# Stepwise substitutions in a minibinder against SMI1-KNR4

The target is an SMI1-KNR4 cell-wall protein from Burkholderiales, possibly a single domain of it.

Target sequence: MYDDLLPLKTPEKLLGNLKPVDAADLRRKHADLPDDYVSFLSRIGAGTIGRSQYSLYTGLVEPGFVYGDVPPQLAGVLLFGDDFQGFNAGFRTKTWEVVEIDPLDRRVHVAAPSFEAFIRNTIKNLL

Starting binder: QEQKYYNMVSGTVELARRAIERGDKSLADFFREQAVIVFNDYKEELIAAHVAKSNGDFAELRRRIDAL

Predicted starting complex, target first:
Amino acid sequence: MYDDLLPLKTPEKLLGNLKPVDAADLRRKHADLPDDYVSFLSRIGAGTIGRSQYSLYTGLVEPGFVYGDVPPQLAGVLLFGDDFQGFNAGFRTKTWEVVEIDPLDRRVHVAAPSFEAFIRNTIKNLL
Amino acid sequence: QEQKYYNMVSGTVELARRAIERGDKSLADFFREQAVIVFNDYKEELIAAHVAKSNGDFAELRRRIDAL
């Protein structure tokens, strides 16, 4: 999975700053993580995508860390990244669909059916 | 473009600071590293635009990163 992205991991390419994360460590914290998310972090990595264009965390982060409080619409959401401009993305853990959170009103919308769909579209738009 | 990078560095430094405040060392280490990366991108942008690094914003962000 993701072998077609390996050419982008060379130094100074879009994914060149990403550092692989141990899959066992990820699943120790969250046993039910989607395979496509774990595969990306373990094979491609986490960190900064492009020239400060997307921040992909080394694991999932609680919304309360970013927002202080957790309004009802963020219940069951865990965050995996942001665009450096306050637009967080994460999983709705009931379905593992990818959601984005608007920083102004904290409204949640489904951005992709899966992490692979989300991250491939993000990479495509940055090329 | 300079203001966009300033905001990105400043925001990342704040997340690092919050992680430190909460005692989350793993998260603090991650955001500290990200702040350095984004700051280096900011620095390269200033060089490309021929803007002096002695700009007050550059010095401010340098101090905030060093304090993490």

Every structure and every change in binding described here is a computed prediction, not a measurement.

## Step 1: Q34->F and E44->P

In the binder's second helix, Q34 lies against target G47 and hydrogen-bonds to T48, while E44 forms a salt bridge with target R51.

The pair is expected to hurt badly, and the binder no longer has a reliable modelled placement. Phenylalanine cannot make glutamine's hydrogen bonds and proline disrupts helices, so either could be responsible.

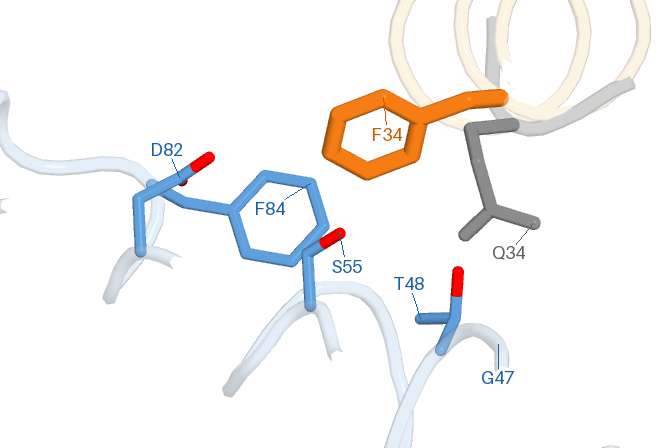
Q34->F near target G47, T48 and F84, with the old side chain gray, the new one orange and target residues blue. Only one of the repeated predictions is pictured each time, with dashes for its possible hydrogen bonds; only those that persist from model to model count as bonds in the text.

## Step 2: A19->R and E45->P

Binder A19, in the first helix, rests against target F65. E45, in the second, only grazes target R51.

Together these are expected to hurt severely, leaving the binding geometry uncertain. Arginine may be too large for the space beside F65, or proline may distort the helix.

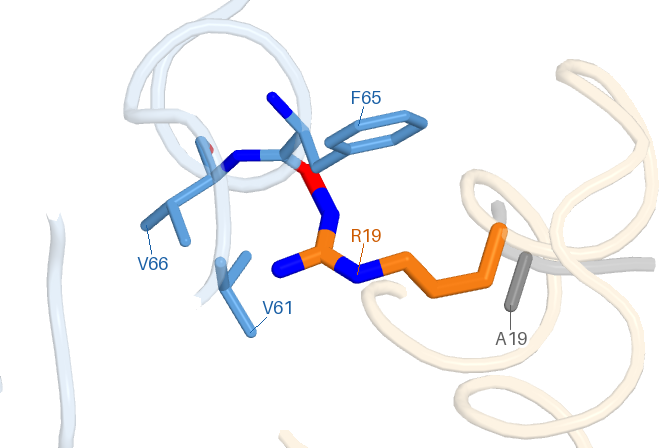
A19->R beside target V61, F65 and V66.

## Step 3: F31->Y and E44->D

Binder F31, in the second helix, touches target Y57 and F65, and E44 pairs with target R51.

This step is expected to hurt. D44 keeps the salt bridge, but Y31 loses Y57, and binder Q34 loses its bond to the T48 backbone. The added hydroxyl may fit poorly among the aromatic rings, though the shorter acid could also contribute.

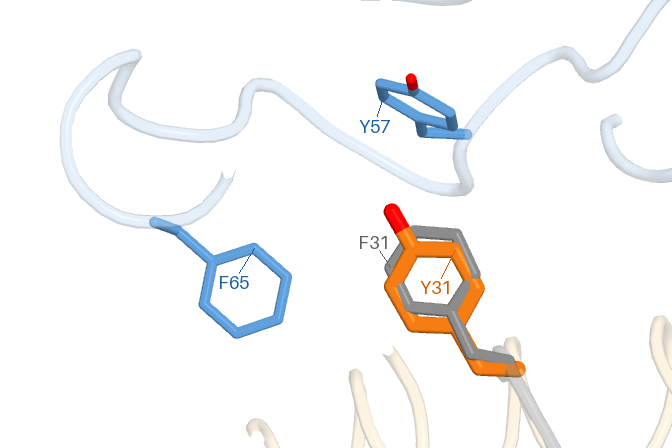
F31->Y with target Y57 and F65.

## Step 4: M8->A

M8, in the binder's first helix, leans on target S52 and F84.

Trimming it is expected to help greatly, and this design becomes the incumbent. A8 still touches F84, while binder Y5 now reaches S52 and K4 makes a backbone hydrogen bond with target Q85. The smaller side chain probably lets this end of the helix settle against the target's loops.

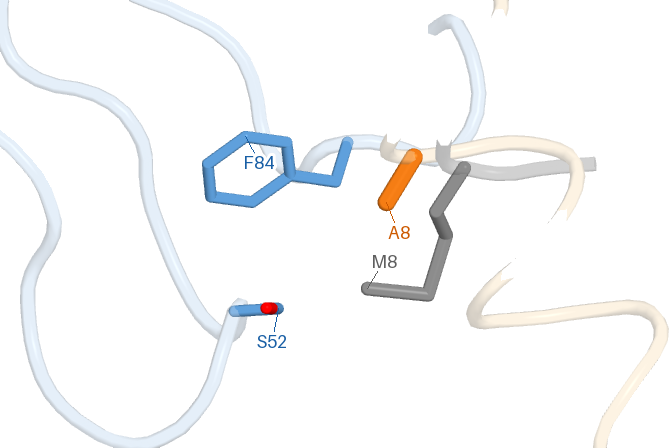
M8->A next to target S52 and F84.

## Step 5: F31->W

The incumbent's F31 sits against target Y57 and F65.

Tryptophan here is expected to hurt a great deal. It keeps both partners and adds target V61, but binder L27 loses F65 and K4 loses Q85. The larger ring may displace its neighbors, suggesting that phenylalanine already fills this site.

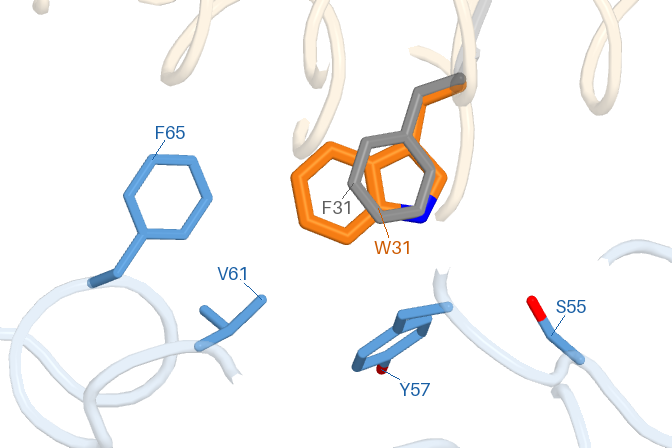
F31->W among target Y57, V61 and F65.

## Step 6: Y5->H and A8->L

In the binder's first helix, Y5 contacts target S52 and A8 contacts target F84.

The combination is expected to hurt substantially. L8 still meets F84, but H5 has no lasting partner, and the bonds from binder K4 to Q85 and E44 to R51 disappear. Leucine may restore the crowding suspected with methionine, although losing tyrosine could matter as much.

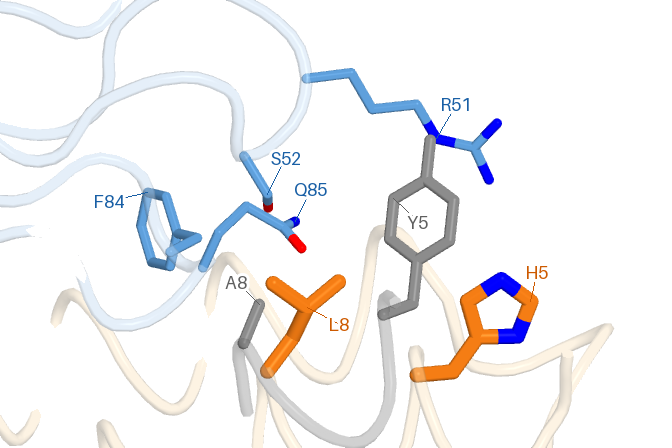
A8->L and Y5->H near target R51, S52, F84 and Q85.

## Step 7: Q34->V and E45->R

Binder Q34 touches target G47 and hydrogen-bonds to both the backbone and side chain of T48. E45 brushes target R51.

These substitutions are expected to hurt heavily. V34 offers only nonpolar contact with T48 and F84, R45 finds no regular partner, and binder D41 loses its bond to the S52 backbone. Missing hydrogen bonds are a plausible cause, as is a positive charge placed near R51.

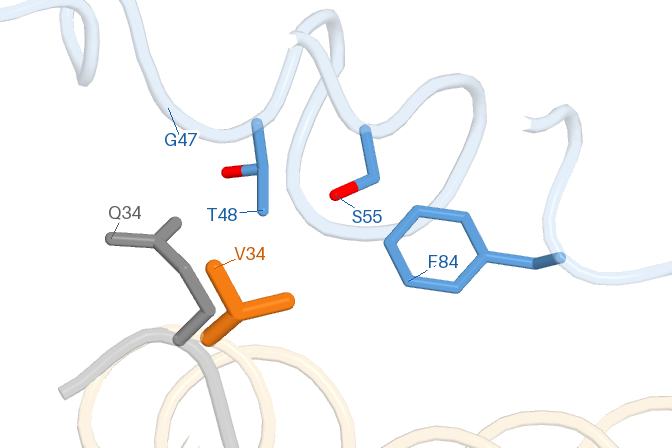
Q34->V with target G47, T48 and F84.

## Step 8: A19->F

Binder A19 presents a single methyl group to target F65.

The substitution is expected to hurt sharply, and no dependable complex emerges. Arginine accompanied a similar result in step 2, so this position probably lies too close to F65 to hold a large side chain.

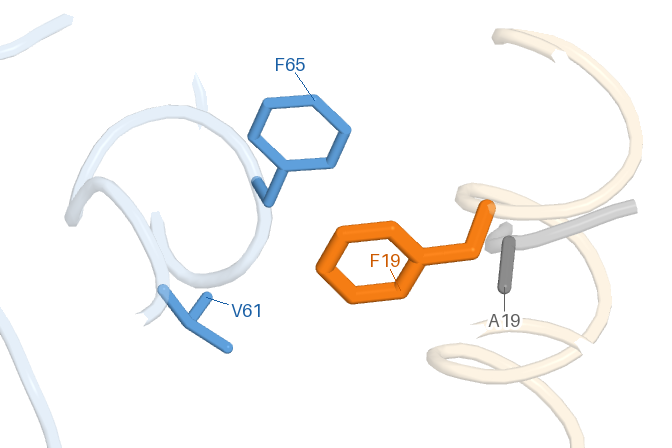
A19->F beside target V61 and F65.

## Step 9: I37->A

I37, in the binder's second helix, rests on target T48.

Shortening it is expected to hurt considerably. A37 falls out of contact, and binder Q34 gives up G47 and the T48 backbone while gaining a hydrogen bond to target S55. Isoleucine may both cover T48 and hold the glutamine in position.

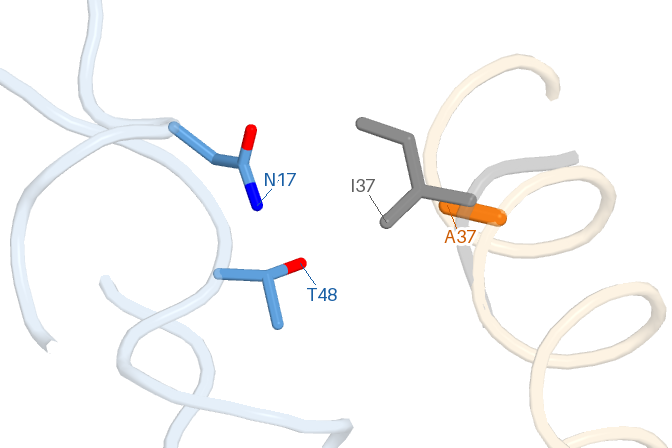
I37->A near target N17 and T48.

## Step 10: K4->A and R18->N

In the first helix, binder K4 makes a backbone hydrogen bond with target Q85. R18 lies along target F65 and bonds to the backbones of F65 and V66.

The pair is expected to hurt markedly. A4 keeps the Q85 bond and N18 keeps F65, but the V66 bond goes, as does binder Y5's contact with S52. Asparagine is probably too short to replace arginine, though the lysine's loss may contribute.

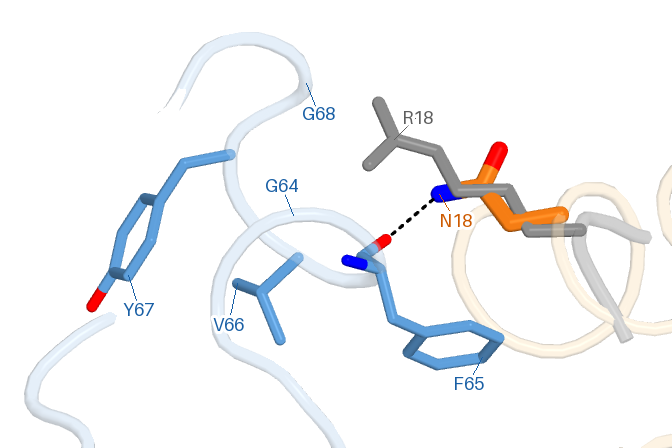
R18->N by target G64, F65 and V66.

## Step 11: K4->R and F30->W

Binder K4 has its backbone bond with target Q85, and F30, in the second helix, covers target G47, Y57 and T58.

This step is expected to help, and both substitutions enter the incumbent. R4 keeps Q85 and adds hydrogen bonds to the backbones of target R51 and S52. W30 trades Y57 for A46 while retaining G47 and T58. Arginine's extra hydrogen-bond donors or tryptophan's broader face could explain the gain; neither is tested alone.

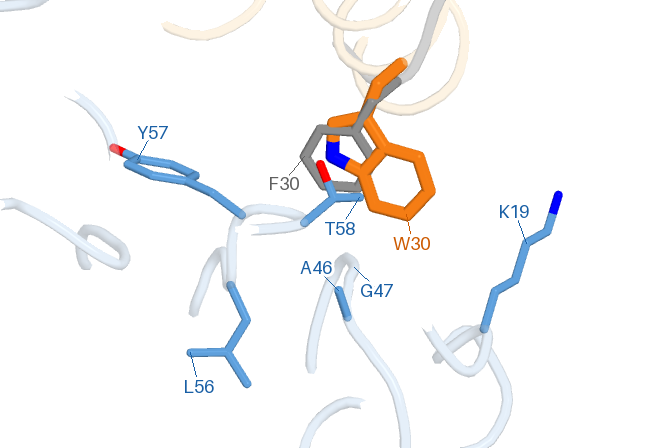
F30->W over target A46, G47, Y57 and T58.

## Step 12: R17->Q

R17, in the binder's first helix, has no persistent contact with the target.

Replacing it is expected to hurt. Q17 also stays clear of the target, so the contacts do not explain the result.

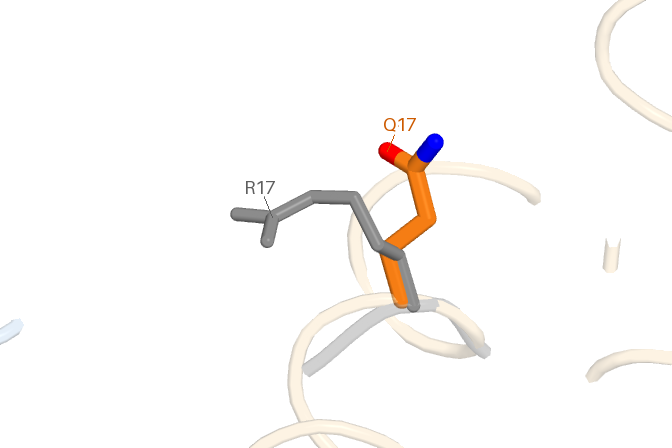
R17->Q, with no target residue close enough to draw.

## Step 13: Q34->H and D41->E

Binder Q34 hydrogen-bonds to target T48. Further along the second helix, D41 forms a salt bridge with target R51 and hydrogen-bonds to R51 and S52.

Despite preserving polarity, the pair is expected to hurt badly, and the model cannot place the binder with confidence. Histidine is more rigid than glutamine and glutamate is longer than aspartate, so either might misalign the hydrogen bonds.

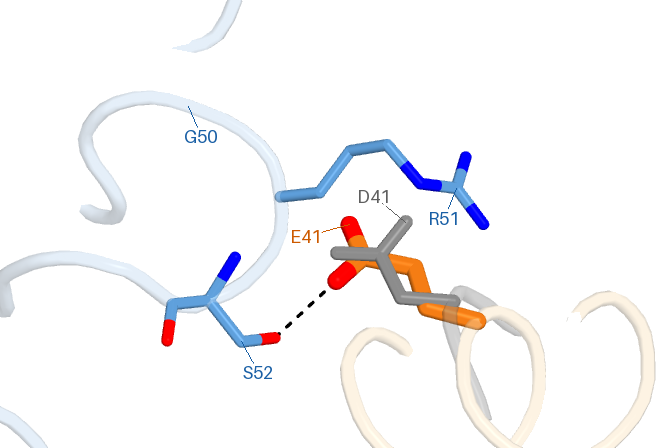
D41->E at target G50, R51 and S52.

## Step 14: F39->L

Binder F39, in the second helix, makes no sustained target contact.

Leucine is expected to hurt strongly. It makes no contact either, yet binder N7 loses its bond to target Q85 and R22 its bond to G64, while W30 and Q34 gain contacts. The cause is unclear, but phenylalanine may support the binder's own fold.

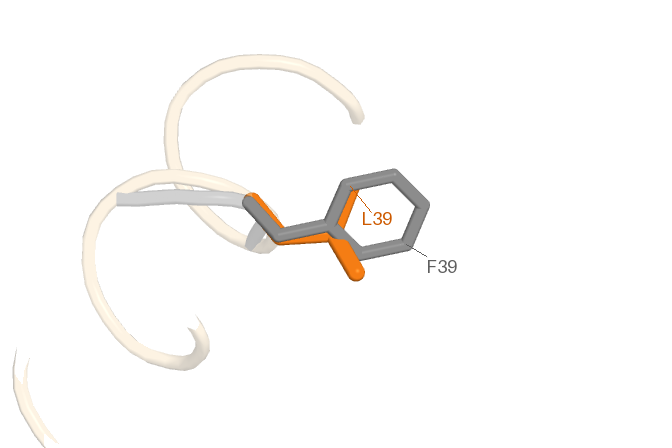
F39->L, with no target residue near enough to show.

## Step 15: R4->S and D41->E

Binder R4 and D41 both hydrogen-bond to target R51 and S52. R4 also bonds to Q85, and D41 pairs with R51's charge.

Changing both is expected to hurt greatly. S4 bonds only to Q85. E41 keeps S52 but loses the salt bridge and backbone bond with R51, although binder E45 picks up a bridge there. A looser hold on this loop is the likely cause, and either substitution could be behind it.

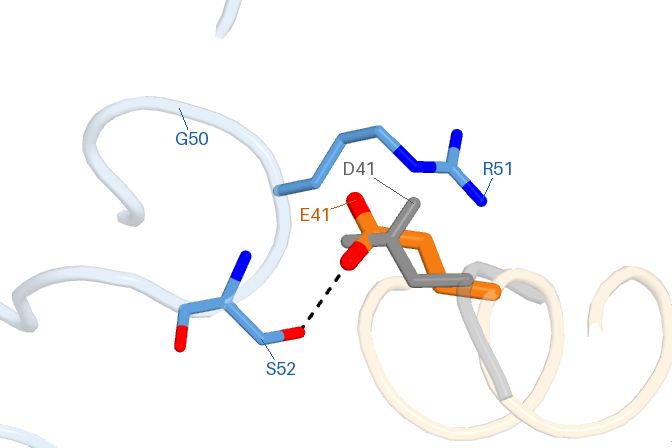
D41->E beside target G50, R51 and S52.

## Step 16: L15->E

L15, in the binder's first helix, nestles against target Y57 and F65.

Glutamate is expected to hurt severely. It still touches F65 and hydrogen-bonds to Y57, but sits near the negative charge of target D82, and binder R18 loses V66. Repulsion and the cost of burying a charge probably outweigh the new bond.

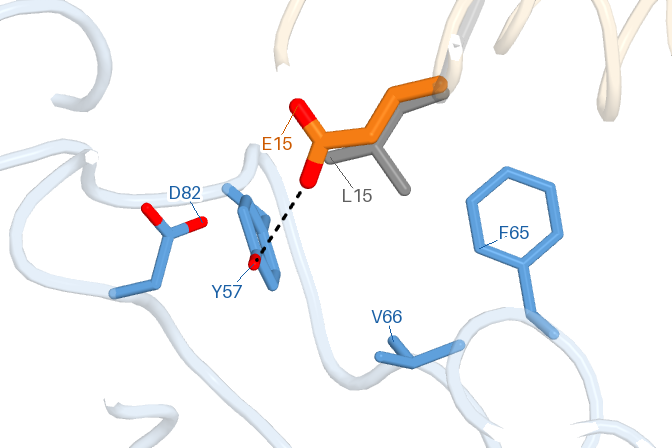
L15->E among target Y57, F65, V66 and D82.

## Step 17: R18->L and D41->F

Binder R18 bonds to the backbones of target F65 and V66, and D41 anchors the loop at target R51 and S52.

These substitutions are expected to hurt a great deal. L18 still touches F65 and F41 touches R51, but their hydrogen bonds and the salt bridge are gone. Nonpolar contact appears to be a poor replacement, though the two sites cannot be judged separately.

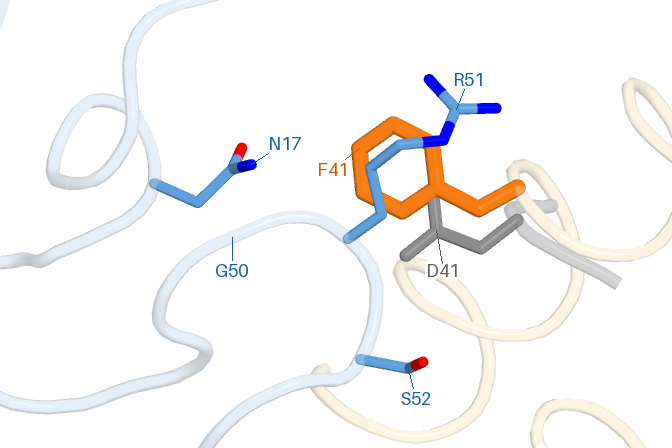
D41->F near target G50, R51 and S52.

## Step 18: Q34->M

Binder Q34 hydrogen-bonds to the backbone and side chain of target T48.

Methionine is expected to hurt substantially. It fits against G47 and T48 without bonding to either, and binder N7 loses Q85. Because methionine is similar in length to glutamine, this lone substitution points to the amide as the important feature.

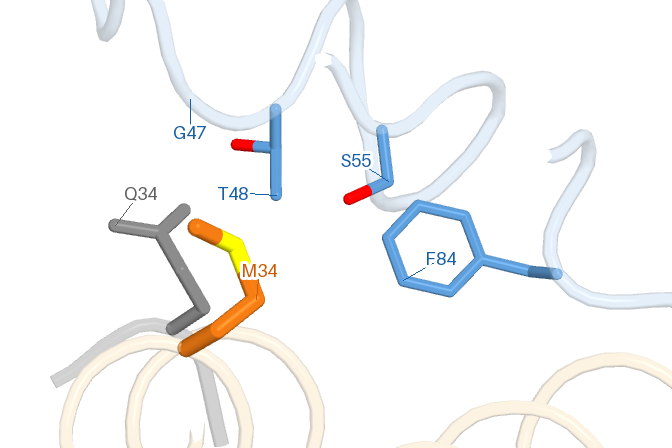
Q34->M with target G47, T48, S55 and F84.

## Step 19: Q34->L

The incumbent again starts with Q34 hydrogen-bonded to target T48.

Leucine is expected to hurt badly, with no trustworthy binding arrangement predicted. Like methionine it lacks the amide, and its branched shape may fit less easily.

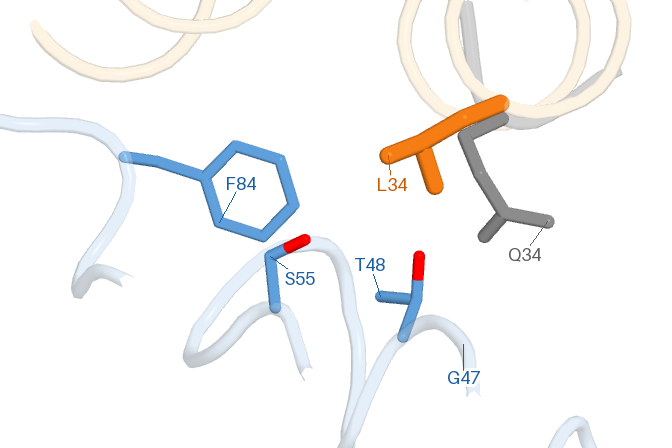
Q34->L near target G47, T48, S55 and F84.

## What this target wants from a binder

The best design is the incumbent from step 11. It carries K4->R, M8->A and F30->W, and is predicted to bind far better than the starting design, with a confidently modelled interface.

Final binder: QEQRYYNAVSGTVELARRAIERGDKSLADWFREQAVIVFNDYKEELIAAHVAKSNGDFAELRRRIDAL

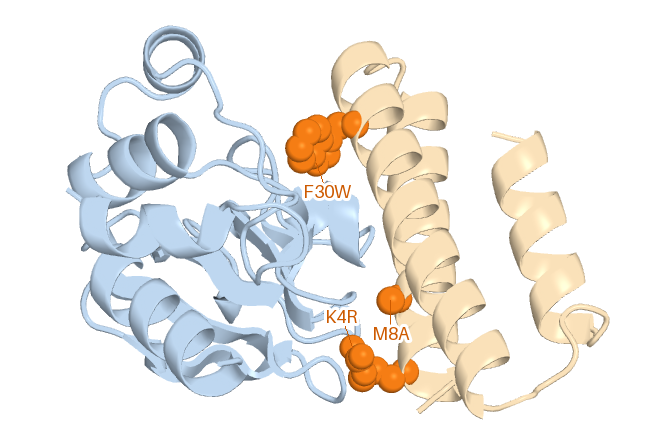
The final complex, with the target pale blue, the binder pale orange and the side chains that differ from the start as orange spheres.

Around target Y57 and F65, the predictions favor a close nonpolar fit: leucine at binder position 15, alanine at 19 and phenylalanine at 31, with L27 alongside. At the edge of this patch, binder R18 and R22 reach the target backbone from G64 to V66.

Target T48 appears to need glutamine at binder position 34, supported by I37. Every design that replaces either is predicted to be much worse. Nearby, binder W30 covers target A46, G47 and T58, and E33 pairs with target K19.

At the target's R51 and S52 loop, the predictions favor polar partners, with aspartate at binder position 41 and arginine at 4, though both are only tested alongside other substitutions. Binder E44 adds a salt bridge to R51. Position 8 does best with a small alanine against target F84, seemingly allowing R4, Y5 and N7 to approach S52 and Q85.

The predictions argue against extra bulk at binder positions 8, 19 and 31, a negative charge near target D82, nonpolar replacements for hydrogen-bonding residues and, less clearly, prolines in the second helix. They also favor keeping binder R17 and F39, even though neither holds on to the target directly.